Side-chain changes in a minibinder against a Pirellulaceae cupin domain protein

The target was a cupin domain protein from Pirellulaceae.

Target sequence: MNRAKTAPQLVDLTALPAVACPCGTARRAFEDRPEFPGTVHLTEITTAARTHYHKEHSEVYVILECESDAAIELDGTLHPVRPLTAILIPAGVRHRAVGEMKTIILSTPNFDAGDEHFDQEKPSSQ

Starting binder sequence: DERAEIEALLRELERAIERYAAENPESAYLADDLTVAEYIKNRIRRARTLEEAERAVRYLDRYLARQNGATSVAELLAQ

This is the structural model for those sequences.
């Protein structure tokens, strides 16, 4: 193996440029490292997005900070969260955050904005 | 007495949510929107101050503005 291609990298996520996303802002690291086929996001969530899913990507959310009522909606069910909650979201699972929170998101493979999809179906109504 | 003001805000929001639902009966995202609205109503019910309640309403307004930009519940209250 060529060790020169695997040099370690240390990143302060808070120093990375913030970009807008549907639920707030994200700061993304390690997008170009072929030896690590994933992206690390620091995400500040200030609103909910539409429920969405990924066809190619799985994600892990790690909650760093959140409002006491914050939740992750998974396949139509709200799941309360607290700091240090970790959530594995495989490809195909419908999801979104509800409430204000700061999270680490690990996505694999690397982040692709084009891999965000929406259902046209209405959730069950009463 | 902030509790009375918070309860008045909650009642106004409930009417605005009913109006929003009536005006958007065929939206594919109505159930998503109502889920967020219910979350916000619960935050208002638990609020200890008027500012906490008003912050919750601003969350709903940001949500609706970002998603669609049309008529929002918080926008109706602000008029």
């Amino acid at each position: 193996m060529n060790r020169a291609k695997t040099a370690p990298q240390l990143v302060d996520l808070t120093a990375l440029p913030a970009v807008a996303c549907p639920c707030g802002t994200a700061r993304r690291a390690f997008e170009d490292r072929p030896e690590f086929p994933g992206t690390v996001h620091l995400t500040e969530i200030t609103t909910a997005a539409r429920t969405h899913y990924h066809k190619e990507h799985s994600e892990v959310y790690v909650i760093l900070e959140c409002e006491s009522d914050a939740a992750i909606e998974l396949d139509g069910t709200l799941h309360p969260v607290r700091p240090l909650t970790a959530i594995l979201i495989p490809a195909g699972v419908r999801h979104r955050a509800v409430g204000e929170m700061k999270t680490i998101i690990l996505s694999t493979p690397n982040f692709d904005a084009g891999d965000e999809h929406f259902d046209q179906e209405k959730p069950s109504s009463q | 007495d902030e509790r009375a003001e918070i309860e008045a805000l909650l009642r106004e929001l409930e009417r605005a949510i009913e109006r929003y639902a009536a005006e958007n009966p065929e939206s594919a995202y109505l159930a998503d929107d109502l889920t967020v609205a219910e979350y916000i109503k619960n935050r208002i019910r638990r609020a200890r101050t008027l500012e906490e309640a008003e912050r919750a309403v601003r969350y709903l307004d940001r949500y609706l503005a970002r998603q669609n930009g049309a008529t929002s519940v918080a926008e109706l209250l602000a008029q």

All structures and binding effects described here came from computed predictions, not from measurements.

The first design made the mutation D33→V in helix 2 of the starting binder, which served as the parent sequence. D33 had formed a salt bridge with target R50. Under D33→V, the predicted affinity moved sharply downward. The variant could not be placed reliably on the target. Valine has no charge to offer an arginine and is a mediocre helix former, so either property may have contributed.

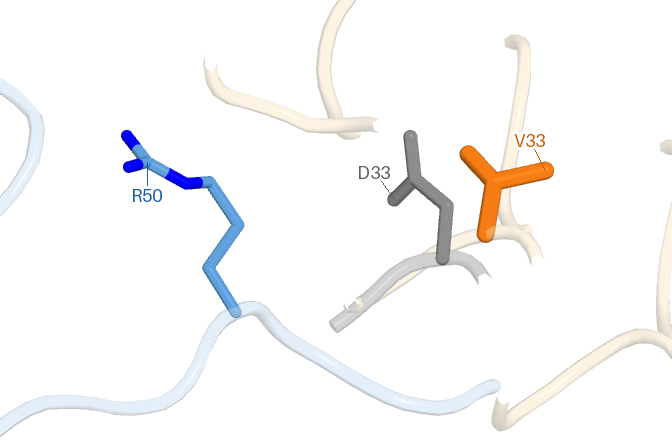
Binder mutation D33→V near target R50, with the old side chain in gray, the new one in orange and the target residue in blue. Throughout, dashed lines are the polar contacts of just the one model drawn; the text goes by what most predictions agree on, which may be fewer bonds.

The second design combined D32→P in helix 2 with R66→L in helix 3. Binder D32 had hydrogen-bonded to target T51 and formed a salt bridge with target R96, while binder R66 had lain against target P22 and T47 and hydrogen-bonded to the backbone of C21 and P22. With both mutations on the binder, predicted binding was far down against the parent sequence. No dependable complex emerged. Proline removes the charge and can distort a helix, and leucine lacks arginine's hydrogen-bonding groups, but their effects could not be separated.

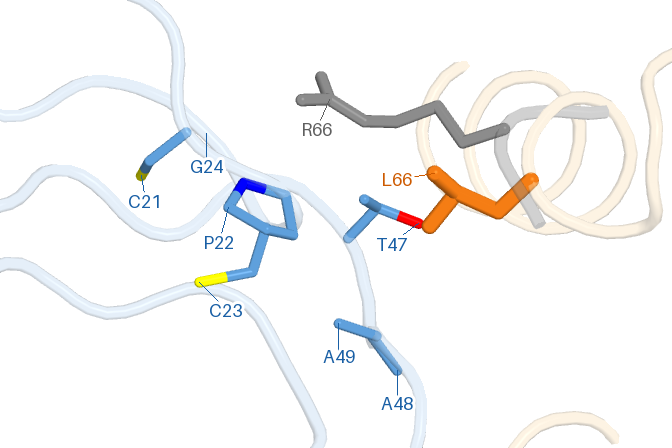
Binder mutation R66→L, with target C21, P22 and T47 among the surrounding residues.

Next came Y39→F in helix 2, where the tyrosine had rested against target D69, V98 and G99. Binding-wise, the variant was predicted to be greatly improved, and it became the parent sequence. Phenylalanine touched the same target residues, which suggested that the ring was the useful part and that the hydroxyl was costly to shield from water there. Other contacts shifted too: binder R43 gained a salt bridge with target E100 as binder R62 lost its own, and binder Y63 met target A49 while losing its hydrogen bond to target R50.

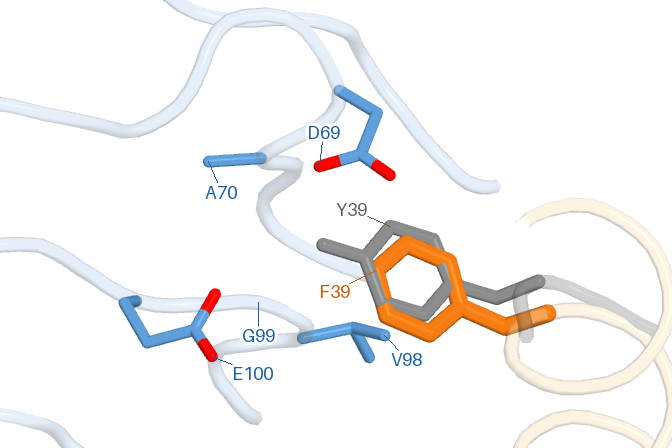
Binder mutation Y39→F beside target D69, V98 and G99.

The fourth design paired I40→V in helix 2 with N68→P in the loop after helix 3. Neither original residue had been in steady contact with the target. As a result of the pair, predicted affinity was gained, and both mutations were carried forward. V40 still made no lasting contact, P68 only grazed target R50, and binder R62 recovered its salt bridge with target E100. Proline may have stiffened the loop, or valine may have adjusted the binder's own packing, but neither was tested alone.

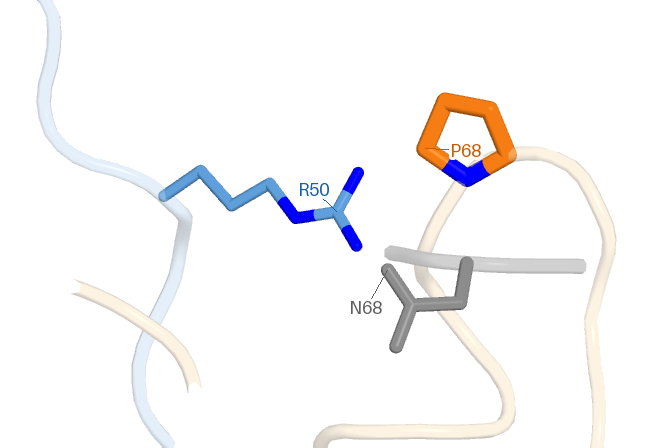
Binder mutation N68→P near target R50.

The fifth design introduced A21→L in helix 1 and A28→G in the following loop. A21 had made no steady contact with the target, whereas A28 had leaned on target Q120. Under these mutations, the computed affinity moved upward, and this design became the parent sequence. L21 stayed out of the interface and G28 only brushed Q120. Target R50 gained hydrogen bonds from binder Y63 and the backbone of binder Y29, although binder Q67 no longer packed against it. Either a more pliable loop or altered helix packing could have helped the binder settle around that arginine.

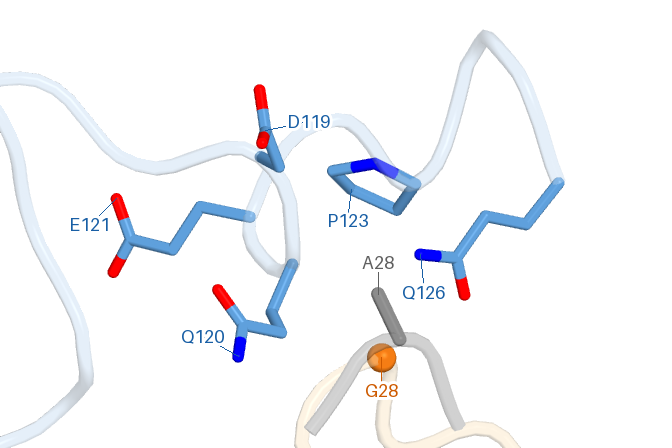
Binder mutation A28→G, with target D119, Q120 and E121 nearby.

The sixth design made Y59→K in helix 3. The tyrosine had nestled against target T46, T47, G99 and E100 and hydrogen-bonded to the backbone of target A48 and G99. Y59→K on the binder left predicted binding far below that of the parent sequence. The calculation gave no trustworthy bound arrangement. Although lysine might seem a suitable partner for target E100, a flexible chain probably could not replace a broad ring with a hydroxyl held between two target loops.

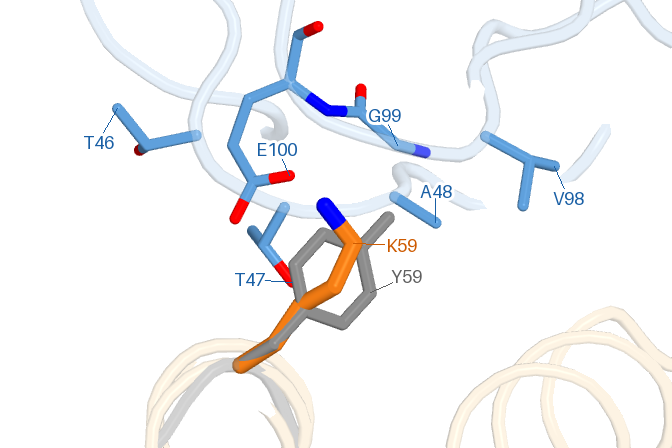
Binder mutation Y59→K, laid onto the parent's pose among target T46, T47, A48, G99 and E100.

The seventh design combined G28→Y with Y59→N. Binder G28 had scarcely reached target Q120, while Y59 had bridged the target loops carrying T47 and G99. In terms of modelled binding, this variant was severely impaired. Its position on the target remained uncertain. Asparagine can form hydrogen bonds but is much shorter than tyrosine, so it probably failed to span the site. The added bulk at binder position 28 may also have mattered.

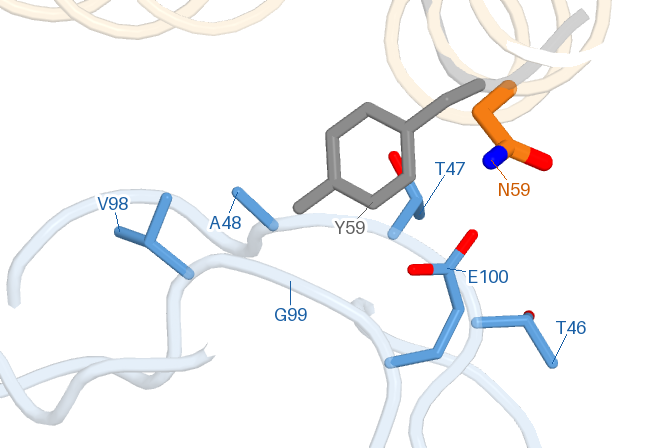
Binder mutation Y59→N, superimposed on the parent's pose near target T47, A48 and G99.

The eighth design carried F39→Y and K41→R, both in helix 2. F39 had contacted target D69, V98 and G99, and K41 had no steady partner on the target. As a result of these mutations, much predicted affinity was lost. Y39 kept the same neighbors and R41 stayed clear of the target, but binder R43 lost a salt bridge with target D69. Since removing the hydroxyl alone had helped earlier, its return was the likelier cause, though an effect of K41→R could not be excluded.

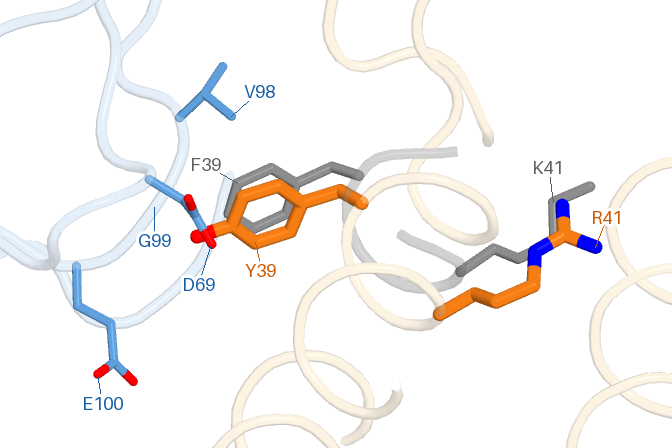
Binder mutations F39→Y and K41→R, shown with target D69, V98, G99 and E100.

The ninth design made R43→H in helix 2, where the arginine had formed salt bridges with target D69 and E100. Under R43→H, the expected affinity fell steeply. No reliable set of new contacts could be read. Histidine is shorter and mostly uncharged at neutral pH, so it presumably lacked both the reach and the charge for this acidic patch.

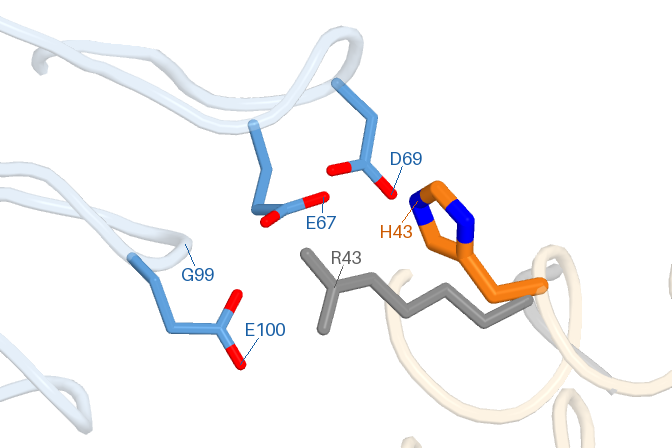
Binder mutation R43→H, laid onto the parent's pose beside target E67, D69 and E100.

The tenth design joined D32→M with Y63→N in helix 3. In the parent sequence, D32 had formed salt bridges with target R50 and R96 and hydrogen bonds with T51. Binder Y63 had covered target A48 and hydrogen-bonded to R50. With this pair on the binder, computed binding was down by a wide margin. M32 made no steady contact, while N63 kept a backbone hydrogen bond to target T47 and added one to the backbone of A48. Binder Y29 let go of target R50, and binder D33 switched from R50 to target R96. The network around R50 had apparently come apart, and either mutation could have contributed.

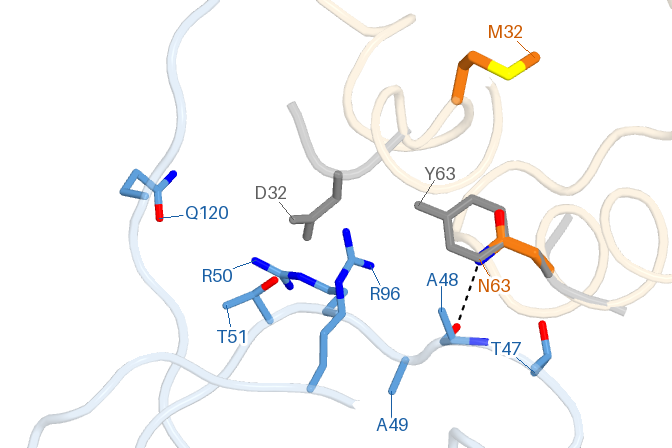
Binder mutations D32→M and Y63→N, with target T47, A48, R50, T51 and R96.

The eleventh design made Y59→I, replacing the ring that lay between target T47 and G99. Binding-wise, the variant was predicted to be badly impaired. It yielded no convincing complex. Isoleucine is hydrophobic, but it has neither a flat face nor a hydroxyl. Together with the lysine and asparagine designs, this suggested that the site depended on tyrosine's combination of shape, length and hydrogen bonding.

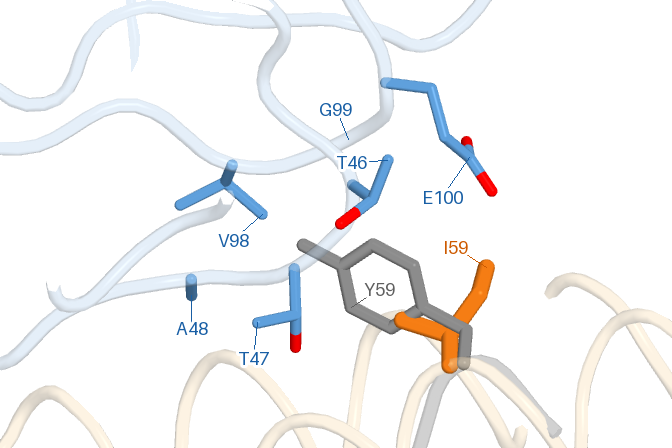
Binder mutation Y59→I, overlaid on the parent's pose among target T46, T47, A48 and G99.

The twelfth design made Y29→S in the loop before helix 2. Y29 had lain against target R50, Q120 and E121, with its backbone hydrogen-bonded to R50. As a result of Y29→S, predicted affinity was neither appreciably gained nor lost, and the parent sequence was kept. Serine made only glancing contact with R50. The contacts did not explain this tolerance, though a ring touching the possibly mobile tail of the target may have contributed little.

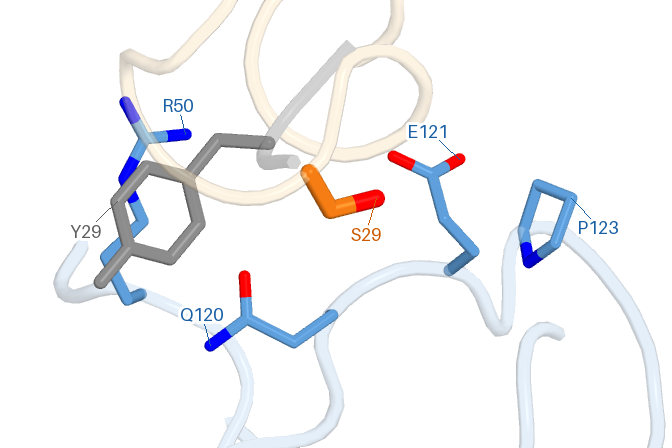
Binder mutation Y29→S near target R50, Q120 and E121.

The thirteenth design combined F39→R with Q67→N, just past helix 3. F39 had sat against target D69, V98 and G99, and Q67 had hydrogen-bonded to target R50. Under these mutations, the modelled affinity moved far downward. N67 kept that hydrogen bond, and R39 still touched V98 and G99 while forming salt bridges with target E67 and D69. Binder R43 shifted from target E100 to E67, and binder R55 picked up E100. The new charge pairs may not have repaid the loss of a snug nonpolar ring, although the shorter side chain at binder position 67 could have shared the blame.

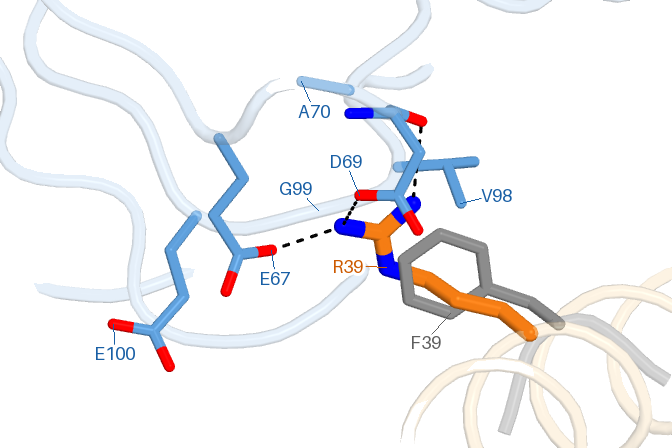
Binder mutation F39→R beside target E67, D69, V98 and G99.

The fourteenth design made V36→S in helix 2, where valine had only lightly touched target A48 and R96. V36→S on the binder put predicted binding far below that of the parent sequence. No bound position could be assigned with confidence. Such slight contacts did not account for so large a loss. Valine may have supported neighboring side chains or kept water away from them, which a small polar residue would do poorly.

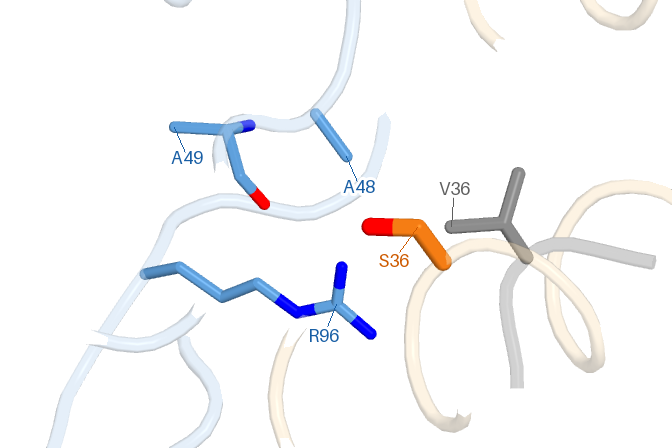
Binder mutation V36→S, laid onto the parent's pose near target A48, A49 and R96.

The fifteenth design made R66→Y. The arginine had rested on target P22 and T47 and hydrogen-bonded to the P22 backbone. In predicted binding, the variant was essentially unchanged, and the mutation was not carried forward. Tyrosine retained only the packing against P22. Aromatic rings sit well on proline, which may have offset the lost contacts, or those contacts may have mattered little.

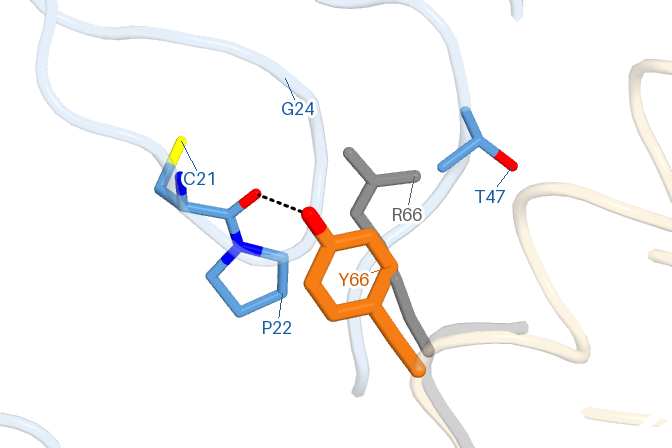
Binder mutation R66→Y with target C21, P22, G24 and T47.

The sixteenth design paired Y29→F with D32→T. Y29 had touched target R50, Q120 and E121, and D32 had engaged target R50, T51 and R96. As a result of the pair, a great deal of computed affinity was lost. F29 made no steady contact, and T32 kept only a backbone hydrogen bond to R96. Binder D33, Y63 and Q67 all lost their bonds to target R50, while new contacts appeared at target K122. Because position 29 had tolerated serine, losing the aspartate's charge seemed the likelier cause, though D32→T was not tested alone.

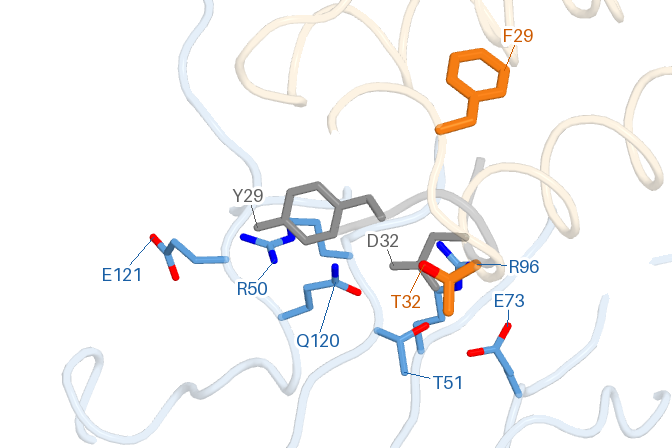
Binder mutations Y29→F and D32→T, with target R50, T51, R96 and Q120.

The best design overall was the fifth, which carried A21→L, A28→G, Y39→F, I40→V and N68→P. It was predicted to bind far better than the starting binder, and its interface was modelled with confidence.

Final binder sequence: DERAEIEALLRELERAIERYLAENPESGYLADDLTVAEFVKNRIRRARTLEEAERAVRYLDRYLARQPGATSVAELLAQ

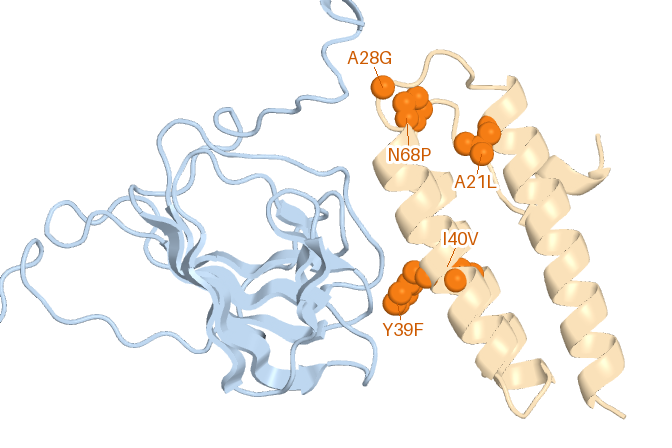
The whole final complex, with the target in pale blue, the binder in pale orange and the side chains that differ from the start as orange spheres.

Taken together, the predictions favored a binder whose helix 2 matched the charges on the target. Acidic D32 and D33 faced the basic patch of target R50 and R96, with binder Y63 and Q67 adding hydrogen bonds to R50. A long, positive R43 reached target D69 and E100, accompanied by binder R46 and R62, which were never varied. The predictions also favored particular rings on the binder: phenylalanine at position 39 against target V98 and G99, and tyrosine at position 59, hydrogen-bonded to the backbone of target A48 and G99. Valine was much preferred to serine at binder position 36. Binder L21 with G28, and V40 with P68, were favored as pairs, while positions 29 and 66 tolerated serine and tyrosine, respectively.

The changes to avoid, according to these predictions, were removing the charge at binder position 33 or 43, replacing Y59, and adding a hydroxyl to the ring at position 39. Designs that replaced D32 or Y63, or put arginine at position 39, also fared poorly, although each carried a second mutation.